Q: How does a small helical binder grip a surface that mixes acidic side chains with exposed hydrophobic ones?

A: It has to cover the greasy parts while leaving the polar groups with partners or water. That is the problem on this HPF/RaiA family ribosome-associated protein from Thiohalocapsa. All structures and binding effects here are computed, and none is measured.

Q: The target is MSVRITGDTLALDRKLNRRINRLAADLGQSAPDQPLDLQARIAEEFDQLRGHRVRCELVATLPGKRQIIVREAQKKAEDAIDAAFGGLRTKLRRLRIRSLSKAGAADDLRATGT

The starting binder, our first reference, is SRRNRRALREFLRRLSAMAAAGATEEELFVFFKAYKRWLREQGYPPSVELGVSHLHFGVLEEAERRAN

Backbone model:
Amino acid sequence: MSVRITGDTLALDRKLNRRINRLAADLGQSAPDQPLDLQARIAEEFDQLRGHRVRCELVATLPGKRQIIVREAQKKAEDAIDAAFGGLRTKLRRLRIRSLSKAGAADDLRATGT
Amino acid sequence: SRRNRRALREFLRRLSAMAAAGATEEELFVFFKAYKRWLREQGYPPSVELGVSHLHFGVLEEAERRAN
Repeated sequence: MSVRITGDTLALDRKLNRRINRLAADLGQSAPDQPLDLQARIAEEFDQLRGHRVRCELVATLPGKRQIIVREAQKKAEDAIDAAFGGLRTKLRRLRIRSLSKAGAADDLRATGT
Repeated sequence: SRRNRRALREFLRRLSAMAAAGATEEELFVFFKAYKRWLREQGYPPSVELGVSHLHFGVLEEAERRAN
């Protein structure tokens, strides 16, 4: 797993960098059979309805150039990072379940001769 | 450096004065972005821009605390 952190000057914050790298490492350990590249982009923004926020965008690139994108924004940078990794973990889990379900369905059809 | 610390103090002074004068959160954000751009144009290191971001968070937290 590779991790690249970009964005505005928040991307230089050592505390935020450590948090992103820790969460990425945890993610890689939970799915060691699927190598992925991760880009994390963090920046301050202003939202007309919600005011000042930090946006965290995660782009996970899987084998075969498939991409999963998660975007979260929160008042605090740590919360935006945590929410984005939570969303990414959920999407990766759903992808794995869908893949296992499809494989099982194929085996069932072959076994029954249908 | 002394130049860097002065730039940060000036940002805090101006942003706090704007907040005290009733500037909206959006007006504070516009100033914040302009100040970071000015720092870059003047050749300040990115660590000074990061300091500006931290001060901006501090002013917003204080304003929210006073509103409660």

What does E26P/F29L/L50R/L60M do? In binder helix 2, E26 touches target F46 and Q48, and F29 touches target E44, E45, F46 and H52. In helix 3, L50 meets target L10 and D13, and L60 meets target H52.

A: It is predicted to be severely damaging, with no reliable bound structure. Proline may disrupt the helix, but any of the replacements could contribute.

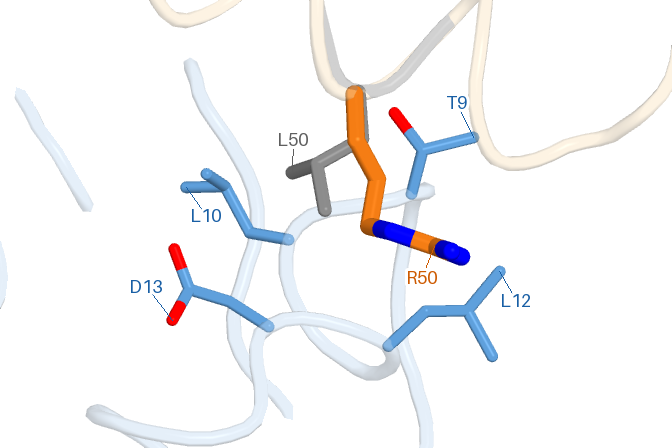
L50R overlaid on the earlier pose near target L10 and D13, with old side chains gray, new ones orange and target residues blue. In every panel, a dashed line is a polar contact in that particular model; the text follows the consensus of the predictions, so the two can differ.

Q: And E26K/F29Y/S47T/F57M? Binder S47 has no steady partner, while F57 lies against target E44, H52 and V54.

A: This is predicted to be plainly advantageous and becomes the reference. K26 keeps target F46 but loses Q48, Y29 rests on target E45 and F46, and M57 gives up target V54. L50 now reaches target L12. These shifts don't explain the gain.

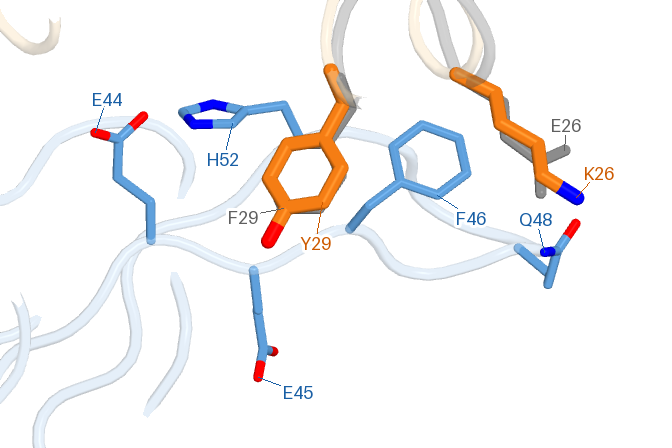
F29Y and E26K near target E45, F46 and Q48.

Q: Binder S53 hydrogen-bonds to target T9 and E44. What about S53T?

A: The replacement is predicted to be clearly damaging. Threonine keeps those bonds and touches target L10, but binder K36 and H56 lose their bonds to target T9 and E44. The branched side chain may crowd its neighbours.

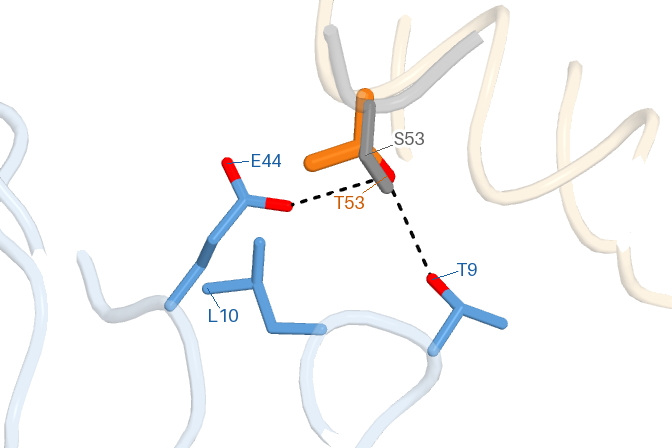
S53T beside target T9, L10 and E44.

Q: E25L/Y29F? Binder E25 hydrogen-bonds to the backbone of target H52, beside Y29's contacts with target E45 and F46.

A: The pair is predicted to be very damaging, and the placement becomes uncertain. Phenylalanine served in the starting binder, so suspicion falls on leucine, which cannot make E25's bond.

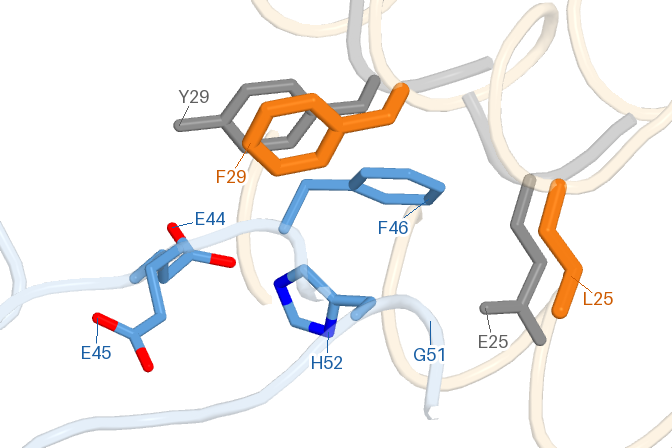
Y29F and E25L near target F46 and H52.

Q: What if Y29R alone changes the ring lying on target E45 and F46?

A: That is predicted to be severely damaging, leaving no dependable complex. Despite the nearby acids, this spot seems to favor an aromatic ring over a positive charge.

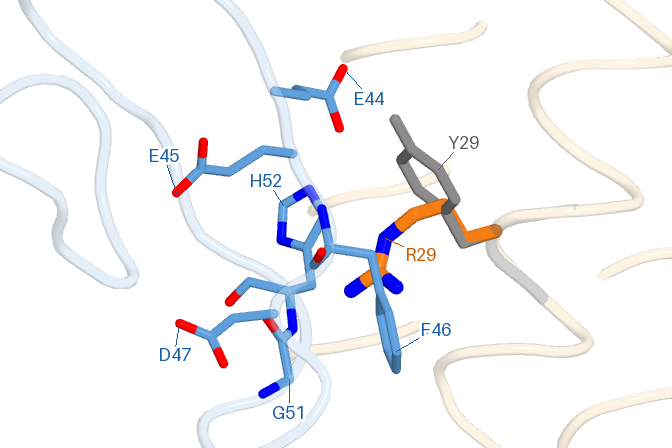
Y29R overlaid on the earlier pose near target E44, E45 and F46.

Q: How does K26E/K33Q fare? Binder K26 touches target F46, and K33 has no lasting contact.

A: It is predicted to be clearly advantageous, giving a new reference. E26 regains its hydrogen bond to target Q48, although K36 loses its bond to target T9. Q33 stays unengaged. The restored bond may help, but the replacements aren't separated.

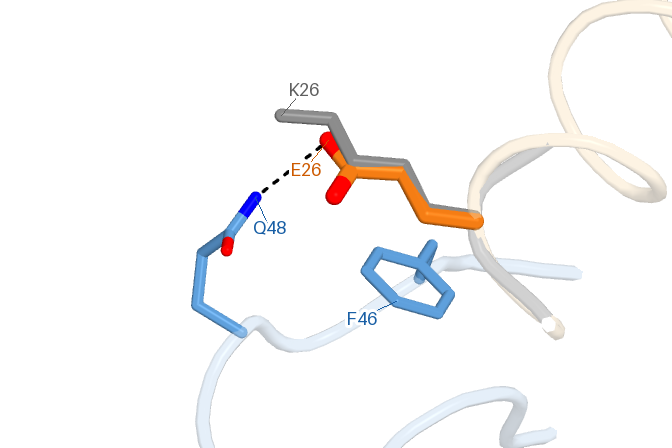
K26E beside target F46 and Q48.

Q: Binder H54 hydrogen-bonds to target D13. What follows from H54L?

A: The design is predicted to be plainly damaging to binding. Leucine only grazes the aspartate, which probably misses its polar partner.

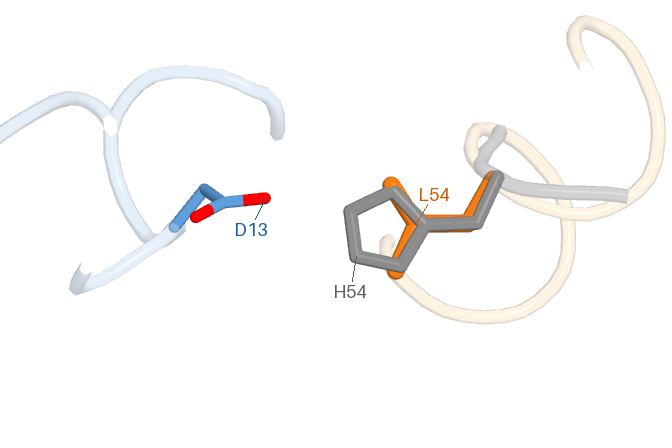
H54L beside target D13.

Q: And F32M/H54F/L60A/E64G? Besides the bonds of H54, this involves F32 on target E44, L60 on target H52, and E64's salt bridge to target K75.

A: The combination is predicted to be heavily damaging. F54 lies against target L10 and D13 without bonding, M32 hardly reaches target E44, and A60 and G64 lose contact. The losses probably add up.

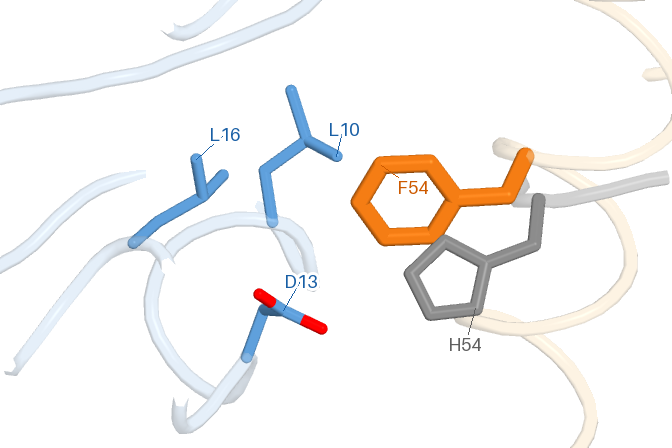
H54F near target L10, D13 and L16.

Q: What about Y29F/S53R/E61L/E64L? Binder Y29 now touches target E45, F46 and H52, S53 bonds to target T9 and E44, E61 brushes target K76, and E64 pairs with target K75.

A: This is predicted to be tolerated, about level with the reference, which stays. F29 keeps the ring contacts and R53 forms a salt bridge with target E44. That may offset losing the bridge to target K75, H54's bond and L50's hold on the target leucines.

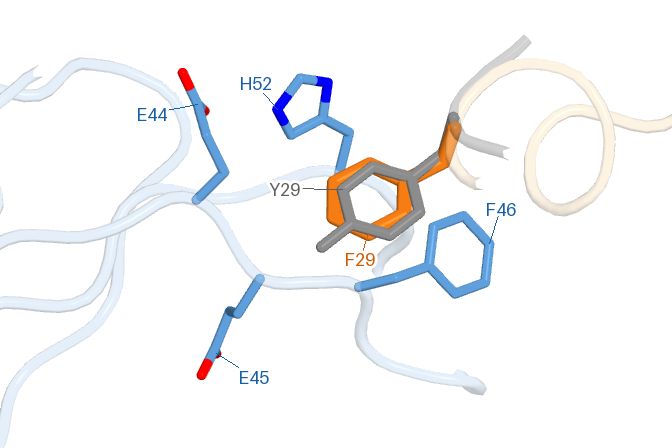
Y29F among target E44, E45, F46 and H52.

Q: E25M/Y29N/E49T/E64Q? Binder E49 rests on target T9, and the others hold target H52, the patch around F46, and K75.

A: No trustworthy complex emerges, and the set is predicted to be very damaging. Losing both E25's backbone bond and the ring at 29 is a plausible cause.

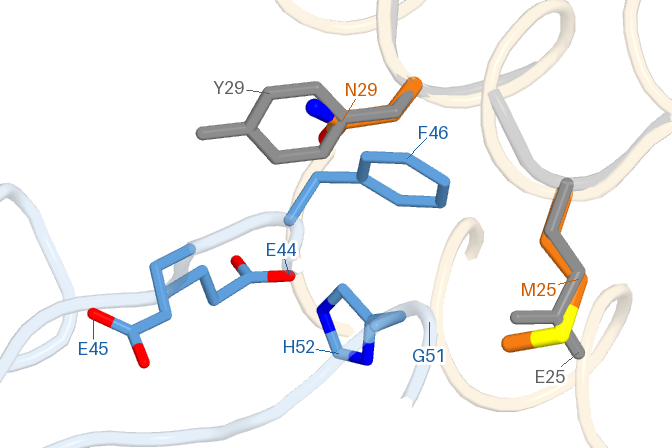
Y29N and E25M overlaid on the earlier pose near target F46 and H52.

Q: Binder R9, in helix 1, has no steady partner, and M57 touches target E44 and H52. What does R9E/M57R do?

A: It is predicted to be clearly damaging. Neither new residue engages the target, and S53 and H56 lose bonds to target T9 and E44. Position 57 may need a nonpolar side chain.

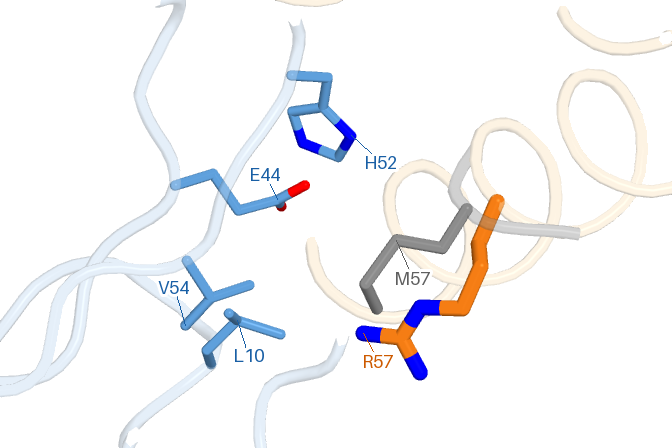
M57R near target E44, H52 and V54.

Q: And S53N, at the serine bonded to target T9 and E44?

A: This replacement is predicted to be strongly advantageous and is carried into the reference. Asparagine keeps those bonds, adds target D8 and rests against target L10. Binder K36 now bonds to target D8 and T9, and Y29 to the backbone of target E44. An amide both donates and accepts hydrogen bonds, which likely helps organize this polar cluster.

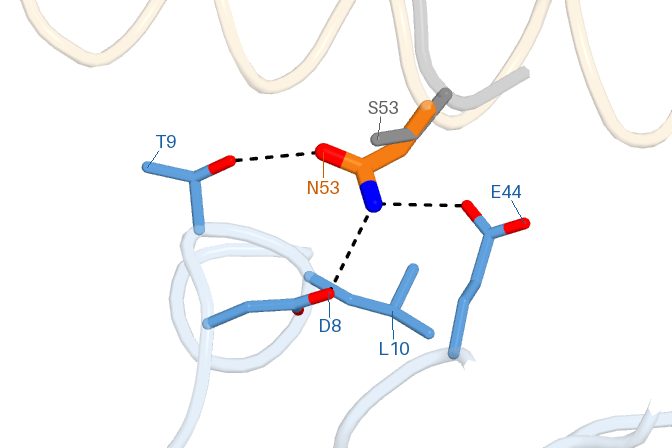
S53N among target D8, T9, L10 and E44.

Q: E25Y/F32W/K36R/L60F? Binder E25 touches target F46 and H52, F32 covers target E44, K36 holds target D8 and T9, and L60 meets target H52.

A: Together they are predicted to be severely damaging, with no convincing placement. Each is bulkier, so crowding is possible, and E25's carboxylate is gone too.

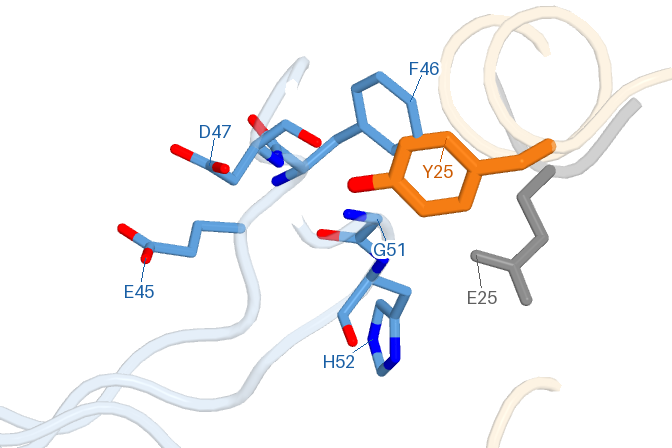
E25Y overlaid on the earlier pose near target F46 and H52.

Q: What about E61G/E64A, where the binder brushes target K76 and pairs with target K75?

A: It is predicted to be very damaging, and the binding mode is unresolved. Leucines were tolerated here in an earlier combination, so lost charge seems an incomplete explanation. Glycine may weaken the helix.

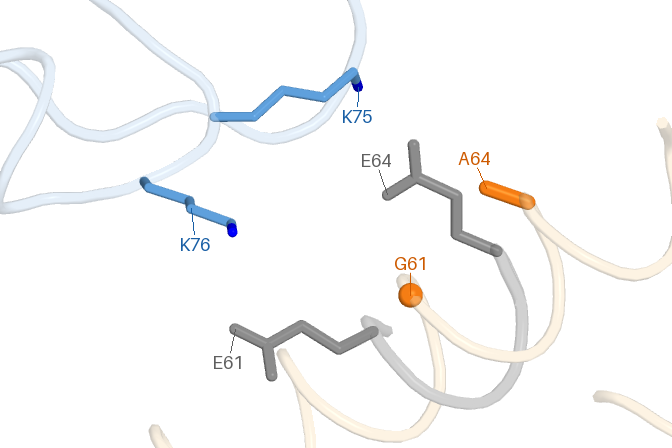
E64A and E61G near target K75 and K76.

Q: Binder F32 lies against target E44. How does F32K do?

A: The change is predicted to be heavily damaging. Lysine forms a salt bridge with target E44 and bonds to target H52, but K36 leaves target D8 and T9 for E44, and Y29 loses its backbone bond. The ring probably supports an arrangement worth more than the new bridge.

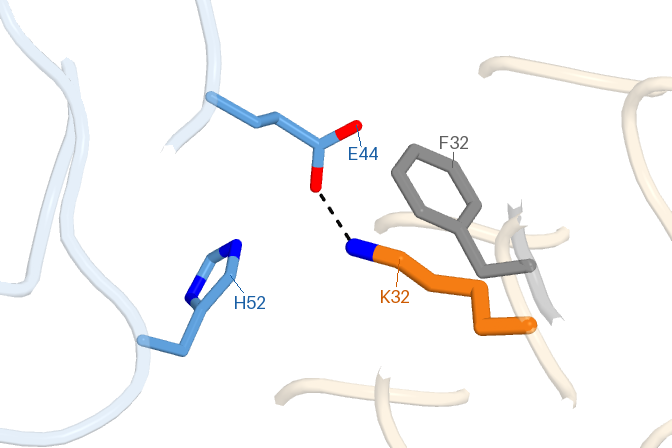
F32K beside target E44 and H52.

Q: E26K/Y29L? Binder E26 contacts target F46 and Q48, while Y29 bonds to target E44 and covers E45 and F46.

A: This pair is predicted to be severely damaging, without a credible complex. K26 appeared in an earlier reference, so losing the ring is the likelier cause.

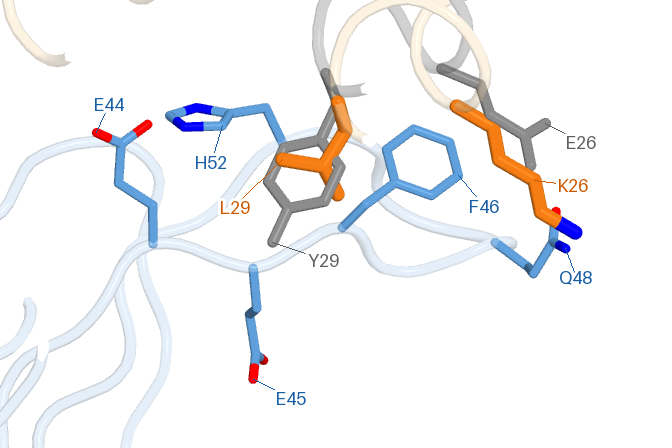
Y29L and E26K near target E44, F46 and Q48.

Q: And P46W/E61R? Binder P46 only skims target T9 and L12, as E61 does target K76.

A: It is predicted to be plainly damaging. W46 settles on target L12, but L50 loses that contact and N53 loses its bond to target T9. R61 finds no partner. Tryptophan may simply displace useful contacts.

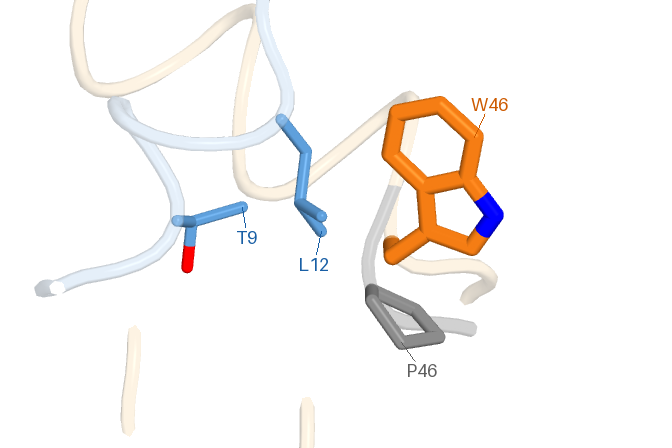
P46W beside target T9 and L12.

Q: Binder E49 rests on target T9. What does E49D bring?

A: The replacement is predicted to be strongly damaging. Aspartate gains a hydrogen bond to target T9, yet K36's bridge to target D8 and Y29's backbone bond disappear. The shorter side chain may pull the interface out of alignment.

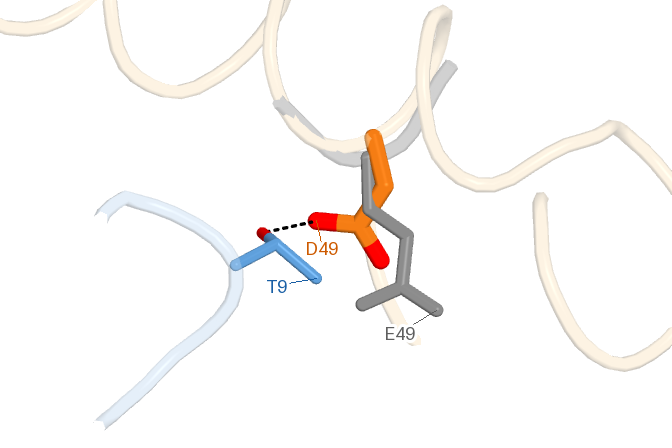
E49D beside target T9.

Q: What about K36M/L60W, changing the binder's links to target D8, T9 and H52?

A: It is predicted to be very damaging, and no firm placement results. Methionine cannot form the salt bridge and tryptophan may be too large, though their effects are not separable.

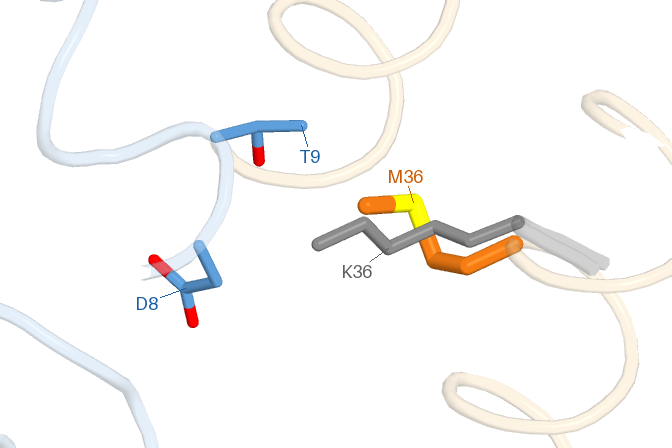
K36M near target D8 and T9.

Q: Which design is best overall?

A: The reference carrying F29Y/K33Q/S47T/S53N/F57M, with E26 restored. It is predicted to bind far better than the start, with a confidently modelled interface. Its sequence is SRRNRRALREFLRRLSAMAAAGATEEELYVFFQAYKRWLREQGYPPTVELGVNHLHMGVLEEAERRAN

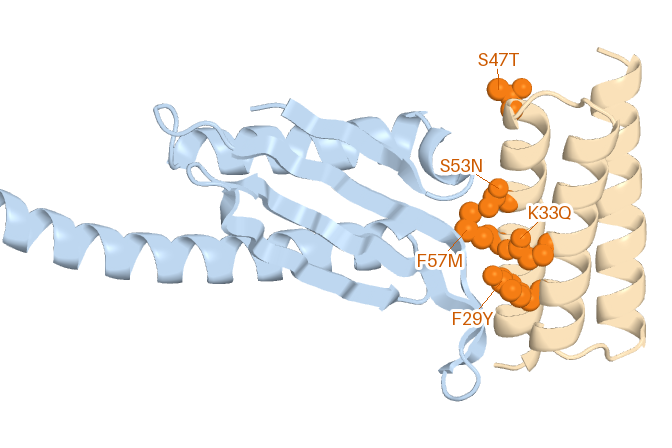
The final complex, target pale blue and binder pale orange, with side chains that differ from the start as orange spheres.

Q: What does this target want from a binder?

A: The predictions favor aromatic rings at binder 29 and 32, over target E44 to F46, and asparagine at 53, bonding to target D8, T9 and E44. Glutamate suits 49, and histidine suits 54, facing target D13. With less direct evidence, they favor E25 and E26 toward target H52 and Q48, K36 toward target D8, H56 toward target E44, and nonpolar side chains at 50, 57 and 60. They disfavor trading the rings for positive charges, threonine at 53, aspartate at 49 and probably glycine late in helix 3. A new contact is a poor bargain when it costs the bonds around it.